Side-chain substitutions in a minibinder against a bacterial isochorismatase

The starting design is a 64-residue minibinder that lays four β-strands and a loop against a site made mostly of loops on a bacterial isochorismatase. Every structure described here, and every gain, loss or lack of effect, is estimated by computation rather than measured.

Target sequence: MADKTALVVIDTQVGFFETPGLPPVPNGERLLENIEGLIRRAREADVAVVHVRHADGPGHPLERGTKGWETHPRVAPQDGEPVVDKETPDSFLRTTLGEELESRGIGRLILAGMQTEYCVDTTCRRAFGLGYNVTLAADAHGTFDGENLTAAQVVAHHNEVMGNGFAEVVPARELSFENPVGA

Starting binder: GERDMYEVIRRLARKYEEFNVFRFGIYLFIRARKGNTTYYYIFVVRKAGDRRLVRLVYYEETKQ

Backbone model:
Amino acid sequence: MADKTALVVIDTQVGFFETPGLPPVPNGERLLENIEGLIRRAREADVAVVHVRHADGPGHPLERGTKGWETHPRVAPQDGEPVVDKETPDSFLRTTLGEELESRGIGRLILAGMQTEYCVDTTCRRAFGLGYNVTLAADAHGTFDGENLTAAQVVAHHNEVMGNGFAEVVPARELSFENPVGA
Amino acid sequence: GERDMYEVIRRLARKYEEFNVFRFGIYLFIRARKGNTTYYYIFVVRKAGDRRLVRLVYYEETKQ
Repeated sequence: MADKTALVVIDTQVGFFETPGLPPVPNGERLLENIEGLIRRAREADVAVVHVRHADGPGHPLERGTKGWETHPRVAPQDGEPVVDKETPDSFLRTTLGEELESRGIGRLILAGMQTEYCVDTTCRRAFGLGYNVTLAADAHGTFDGENLTAAQVVAHHNEVMGNGFAEVVPARELSFENPVGA
Repeated sequence: GERDMYEVIRRLARKYEEFNVFRFGIYLFIRARKGNTTYYYIFVVRKAGDRRLVRLVYYEETKQ
């Protein structure tokens, strides 16, 4: 049975935090602290950590092959933790994510990363549609201020929406990292 | 001053040999190239009725 847990860290890349001329993502230090803590706890509990990395075109803060494209050093992958490259907001579409999760017997995903209303949103909905048990770490995803909504409003809105039909939405400090028990 | 966003994009697109535009929240990123020089623009975007206005907040030139 596919019943193990994985932490999926979405697009936590240098370009969102350290692009010249771009103000830092709102609450970026707190966001990095929360994701770093989730990764540490997952490793301590022998829960799989899977990193997703987005590549975009010339001039984009996440342009493939640039410093901005690299996973942020504070959340860097370790040996044995797969890094899944993608080119769309859907972490599963035309990637190895599904295969990496299936080969490890994963049936529950804990999601964290960026951006709340793009890759986190899309991946959360897609994972639910594929049959995964999804937990969204309520304070471990983030985004930038938009024209109509602040980053905080977007985060709060998505926690509400995702938690009503797609995922369990839980603050990072309250997450359980136990793999489901056999008995 | 503030300028109309689409007029700025159109003007810059005609000026350069390569031209890429991205939105990042309230920011408009433009990367462009002419000859051996790459140009980076970041504008802040503000809605004003039915129009979007931009103001330049970052500019950089890089030669190969």

The binder meets three target loops. Its Asn20, Phe22 and Arg31 lie along the loop containing target Pro58, while its Tyr27, Ile42 and Tyr58 cover target Pro20 to Pro23. Binder Phe24 and Phe29 touch both loops. At the third, binder Ile26 makes a backbone hydrogen bond with target Asp145, and binder Arg23 and Arg52 form salt bridges with target Glu147. Each mutant is made from the best binder so far, the incumbent, and compared with it.

The first mutant is p.Phe29Val + p.Lys47Leu. Binder Phe29 rests against target Thr19, Leu22 and Pro61, and binder Lys47 against target Glu147. Computed binding is about unchanged. The valine reaches only target Pro61, the leucine has no steady partner, and the salt bridges disappear. New contacts by binder Phe22 and Phe24 may offset these losses. The starting design stays.

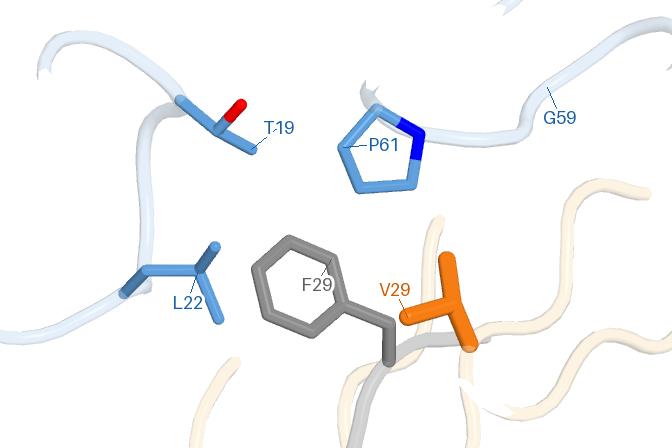
The p.Phe29Val site, with the old side chain in gray, the new one in orange, and target Thr19, Leu22, Gly59 and Pro61 in blue. In every panel, a dashed line is a polar contact in that particular model; the discussion ignores those that don't recur across predictions.

In p.Ile42Phe, a ring replaces a branched side chain that touches target Gly21. Computed binding falls sharply, and the model cannot place the binder reliably. The ring may be too bulky to sit so near the target backbone.

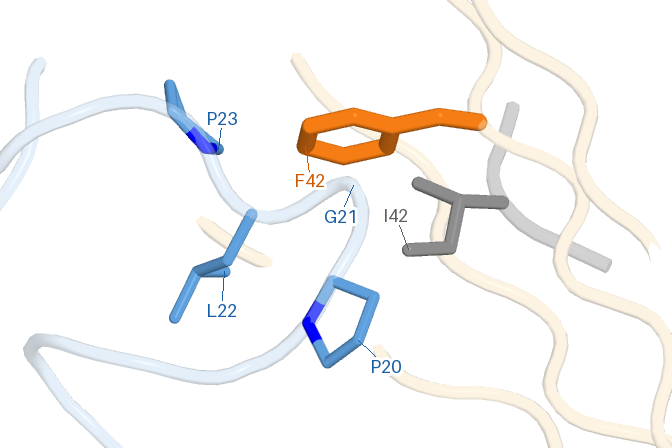
Binder p.Ile42Phe beside target Pro20, Gly21, Leu22 and Pro23.

The substitution p.Asn20Glu changes a small, neutral residue lying against target Pro58. It is predicted to be very harmful. No dependable complex emerges, so the added length and negative charge are only possible causes.

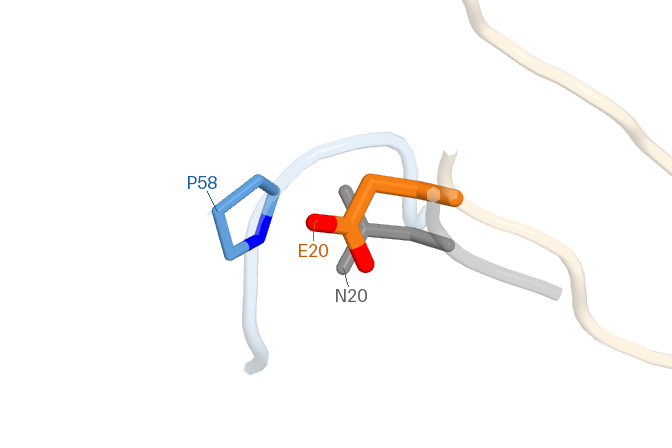
Binder p.Asn20Glu beside target Pro58.

Next, p.Phe22Tyr adds a hydroxyl to the ring that meets target Pro58, Gly59 and His60. The mutant comes out ahead in the prediction and becomes the incumbent. Tyrosine keeps those contacts and hydrogen-bonds to the backbone of target Gly57 and Pro58. The gain probably comes from giving the loop's exposed backbone a polar partner without sacrificing the ring.

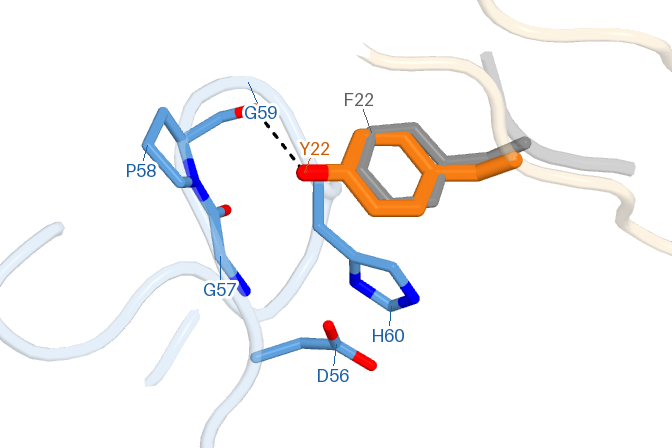
Binder p.Phe22Tyr with target Asp56 to His60.

With p.Val45Ile, a residue that only grazes target Glu147 grows by one carbon. The change is predicted to be harmless but no help, and it is not kept. Isoleucine makes no lasting contact, which suggests a peripheral position.

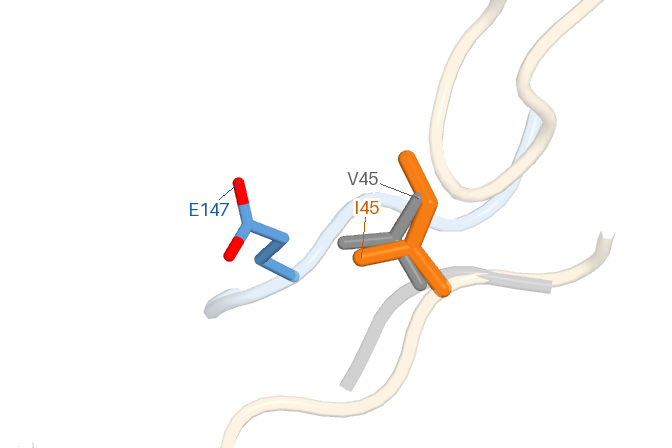
Binder p.Val45Ile near target Glu147.

The mutant p.Tyr27Ile replaces a ring that lies across target Leu22 and Pro23. By the model, it is much less likely to bind. Isoleucine retains target Pro23 alone, apparently lacking the reach to cover this hydrophobic patch.

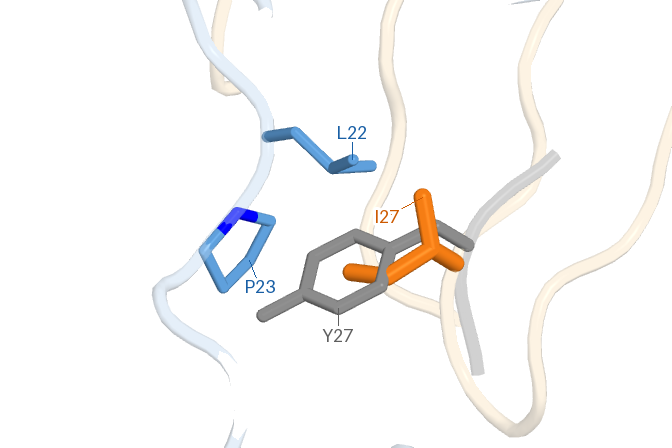
Binder p.Tyr27Ile with target Leu22 and Pro23.

In p.Arg31Val, a short hydrophobic residue replaces an arginine touching target Pro58 and Gly59. The prediction is about level, and the incumbent stands. Valine touches only target Gly59, while binder Tyr22 loses some packing and its hydrogen bond to target Gly57. Neither that bond nor the arginine's charge seems essential.

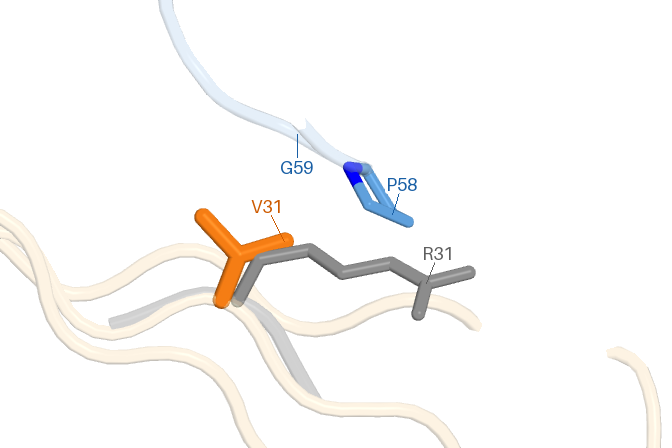
Binder p.Arg31Val beside target Pro58 and Gly59.

The pair p.Asn20Phe + p.Tyr22Leu replaces an asparagine that now just brushes target Pro58 and the tyrosine lying along target Gly57 to His60. It is predicted to weaken binding severely, and no trustworthy arrangement is found. Loss of the tyrosine's ring and hydroxyl is a plausible cause, but cannot be separated from the added bulk at binder position 20.

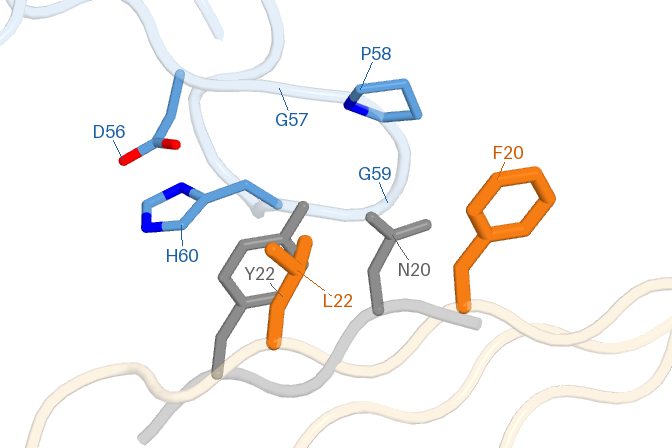
Binder p.Asn20Phe + p.Tyr22Leu with target Asp56 to His60.

Another double mutant is p.Phe24Ile + p.Arg31Pro. Binder Phe24 contacts target Phe16, His60, Pro61 and Phe144, and binder Arg31 contacts target Pro58 and Gly59. Computed binding goes up, and both substitutions are carried forward. Isoleucine keeps only target Pro61 and Phe144, and proline only target Gly59, so the contacts do not explain the gain. A β-branched residue may suit the strand, or proline may restrain the backbone, but neither can be credited alone.

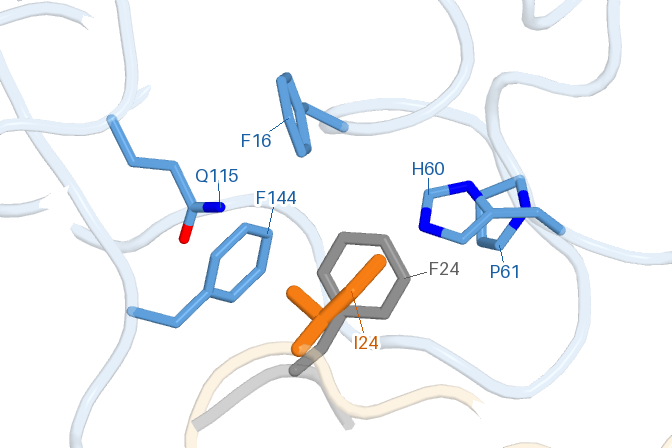
Binder p.Phe24Ile among target Phe16, His60, Pro61, Gln115 and Phe144.

The mutant p.Ile26Lys + p.Tyr40His alters two residues bonded to the target backbone, the isoleucine at target Asp145 and the tyrosine at target Gly59. Computed binding holds steady, and neither is adopted. Lysine preserves its bond, as expected of one made between main chains, while histidine loses steady contact. Added packing, including lysine against target Asp145, may compensate.

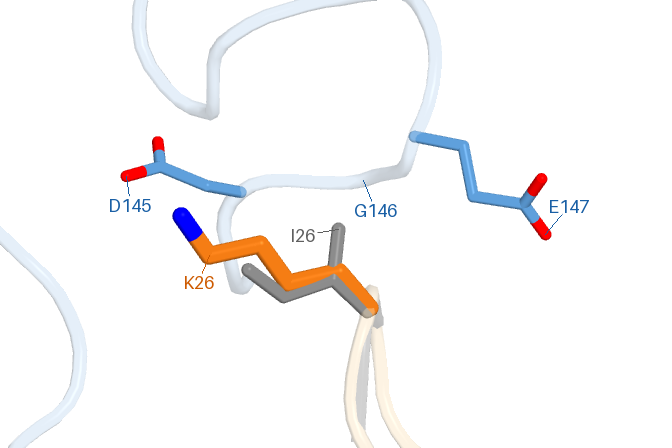
Binder p.Ile26Lys with target Asp145, Gly146 and Glu147.

In p.Tyr22His, a smaller ring replaces one that spans target Gly57 to His60 and bonds to the backbone of target Pro58. The mutant comes out behind in the prediction. Histidine keeps the hydrogen bond but loses packing against target Pro58 and Gly59, suggesting that ring size matters as well.

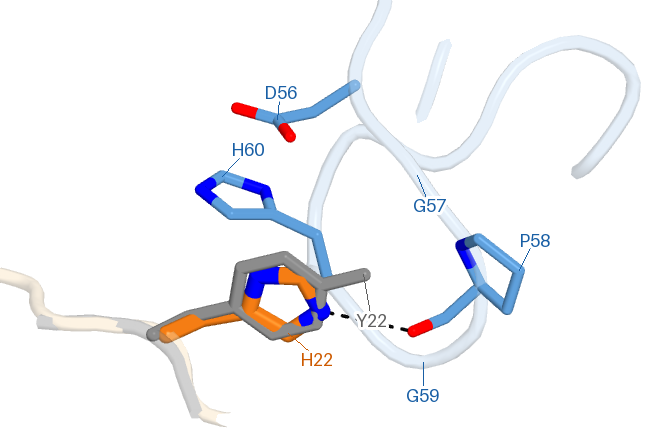
Binder p.Tyr22His beside target Asp56 to His60.

The substitution p.Tyr22Gln offers a flexible amide to the same stretch of target loop. Computed binding drops steeply, leaving the binder's placement uncertain. Glutamine can donate hydrogen bonds, but presumably cannot replace a flat, rigid ring.

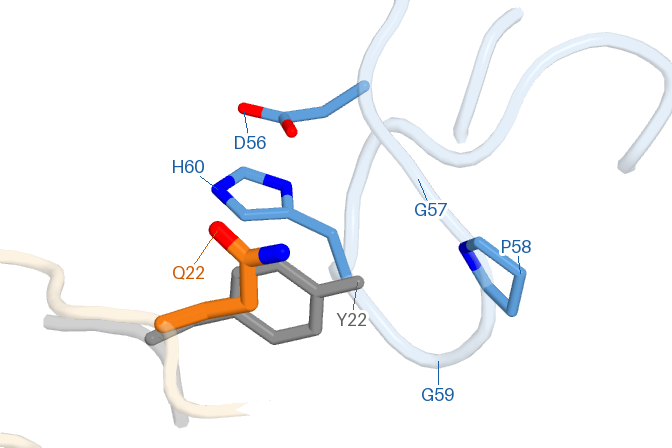
Binder p.Tyr22Gln with target Asp56 to His60.

Now p.Phe29Leu trims a side chain that touches target Leu22 and Pro61. It is predicted to strengthen binding, and this mutant becomes the incumbent. Leucine holds target Pro61, while binder Ile42 picks up target Leu22. The smaller residue may let the surfaces settle together. Valine gave no gain here earlier, but it is shorter still and came with another substitution in a different background.

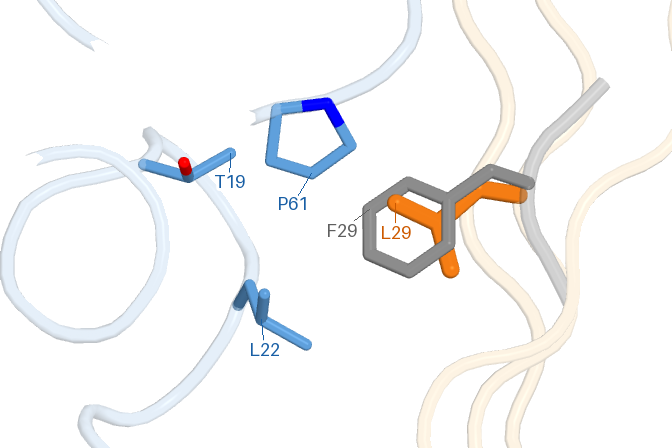
Binder p.Phe29Leu with target Thr19, Leu22 and Pro61.

With p.Tyr22Arg, a long, charged side chain replaces the ring resting on target Gly57, Pro58 and His60. The mutant falls far behind in the prediction. Arginine still bonds to the backbone of target Pro58 but packs only against target His60, and binder Asn20 loses its own bond to that proline. Again, a donor without the broad ring appears insufficient.

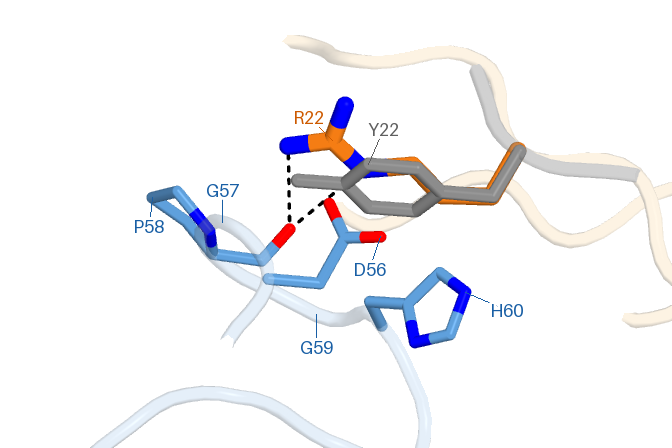
Binder p.Tyr22Arg beside target Asp56 to His60.

The mutant p.Tyr40Arg replaces the tyrosine bonded to the backbone of target Gly59. The predicted effect is neutral, so tyrosine stays. Arginine merely skims target Thr19 and Pro20, which suggests that the lost bond contributes little.

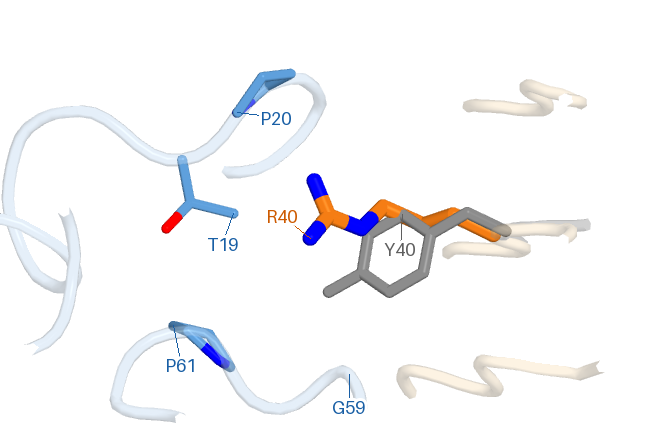
Binder p.Tyr40Arg with target Thr19, Pro20, Gly59 and Pro61.

In p.Tyr58Thr, a short side chain replaces the ring covering target Pro20 and Gly21. Computed binding goes down. Threonine reaches only the glycine, binder Glu60 now touches the proline, and binder Tyr40 loses its hydrogen bond. Aromatic rings pack well against proline, and glutamate is probably a poor substitute.

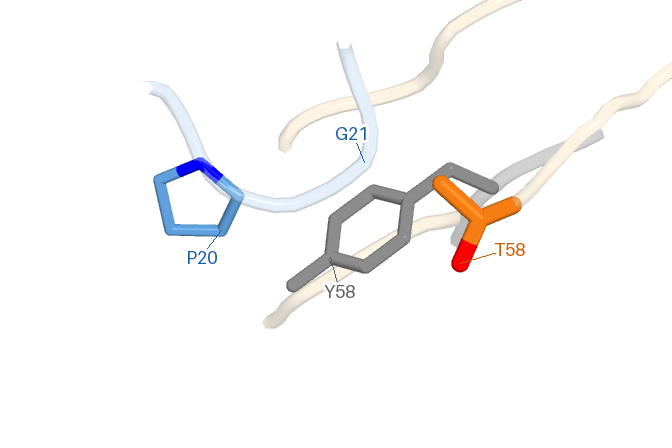
Binder p.Tyr58Thr beside target Pro20 and Gly21.

The best design in the series carries p.Phe22Tyr + p.Phe24Ile + p.Phe29Leu + p.Arg31Pro. It comes out far ahead of the start in the prediction, with a confidently modelled interface.

Final binder: GERDMYEVIRRLARKYEEFNVYRIGIYLLIPARKGNTTYYYIFVVRKAGDRRLVRLVYYEETKQ

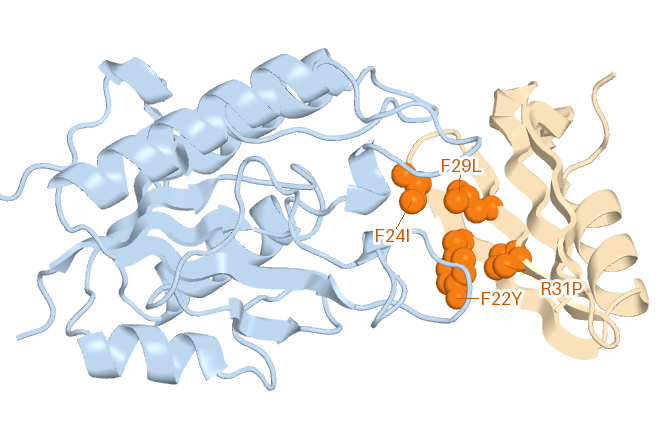
The whole final complex, with the target in pale blue, the binder in pale orange, and side chains that differ from the start as orange spheres.

Against this target, the predictions favor aromatic rings laid over its proline- and glycine-rich loops. Binder position 22 does best with tyrosine, which combines packing with hydrogen bonds to the backbone around target Pro58. Binder Tyr27 and Tyr58 cover target Pro23 and Pro20, respectively. Near target Pro61, medium aliphatic residues are favored: binder Leu29, and Ile24 as tested together with Pro31. The best design also keeps the backbone bond from binder position 26 to target Asp145, and binder Arg23, Lys47 and Arg52 around target Glu147, although no mutant isolates the value of those charges.

Binder positions 26, 40 and 45 appear tolerant of the changes tried. The predictions argue against phenylalanine in place of binder Ile42, glutamate in place of binder Asn20, and smaller or nonaromatic replacements for the binder's tyrosines at 22, 27 and 58.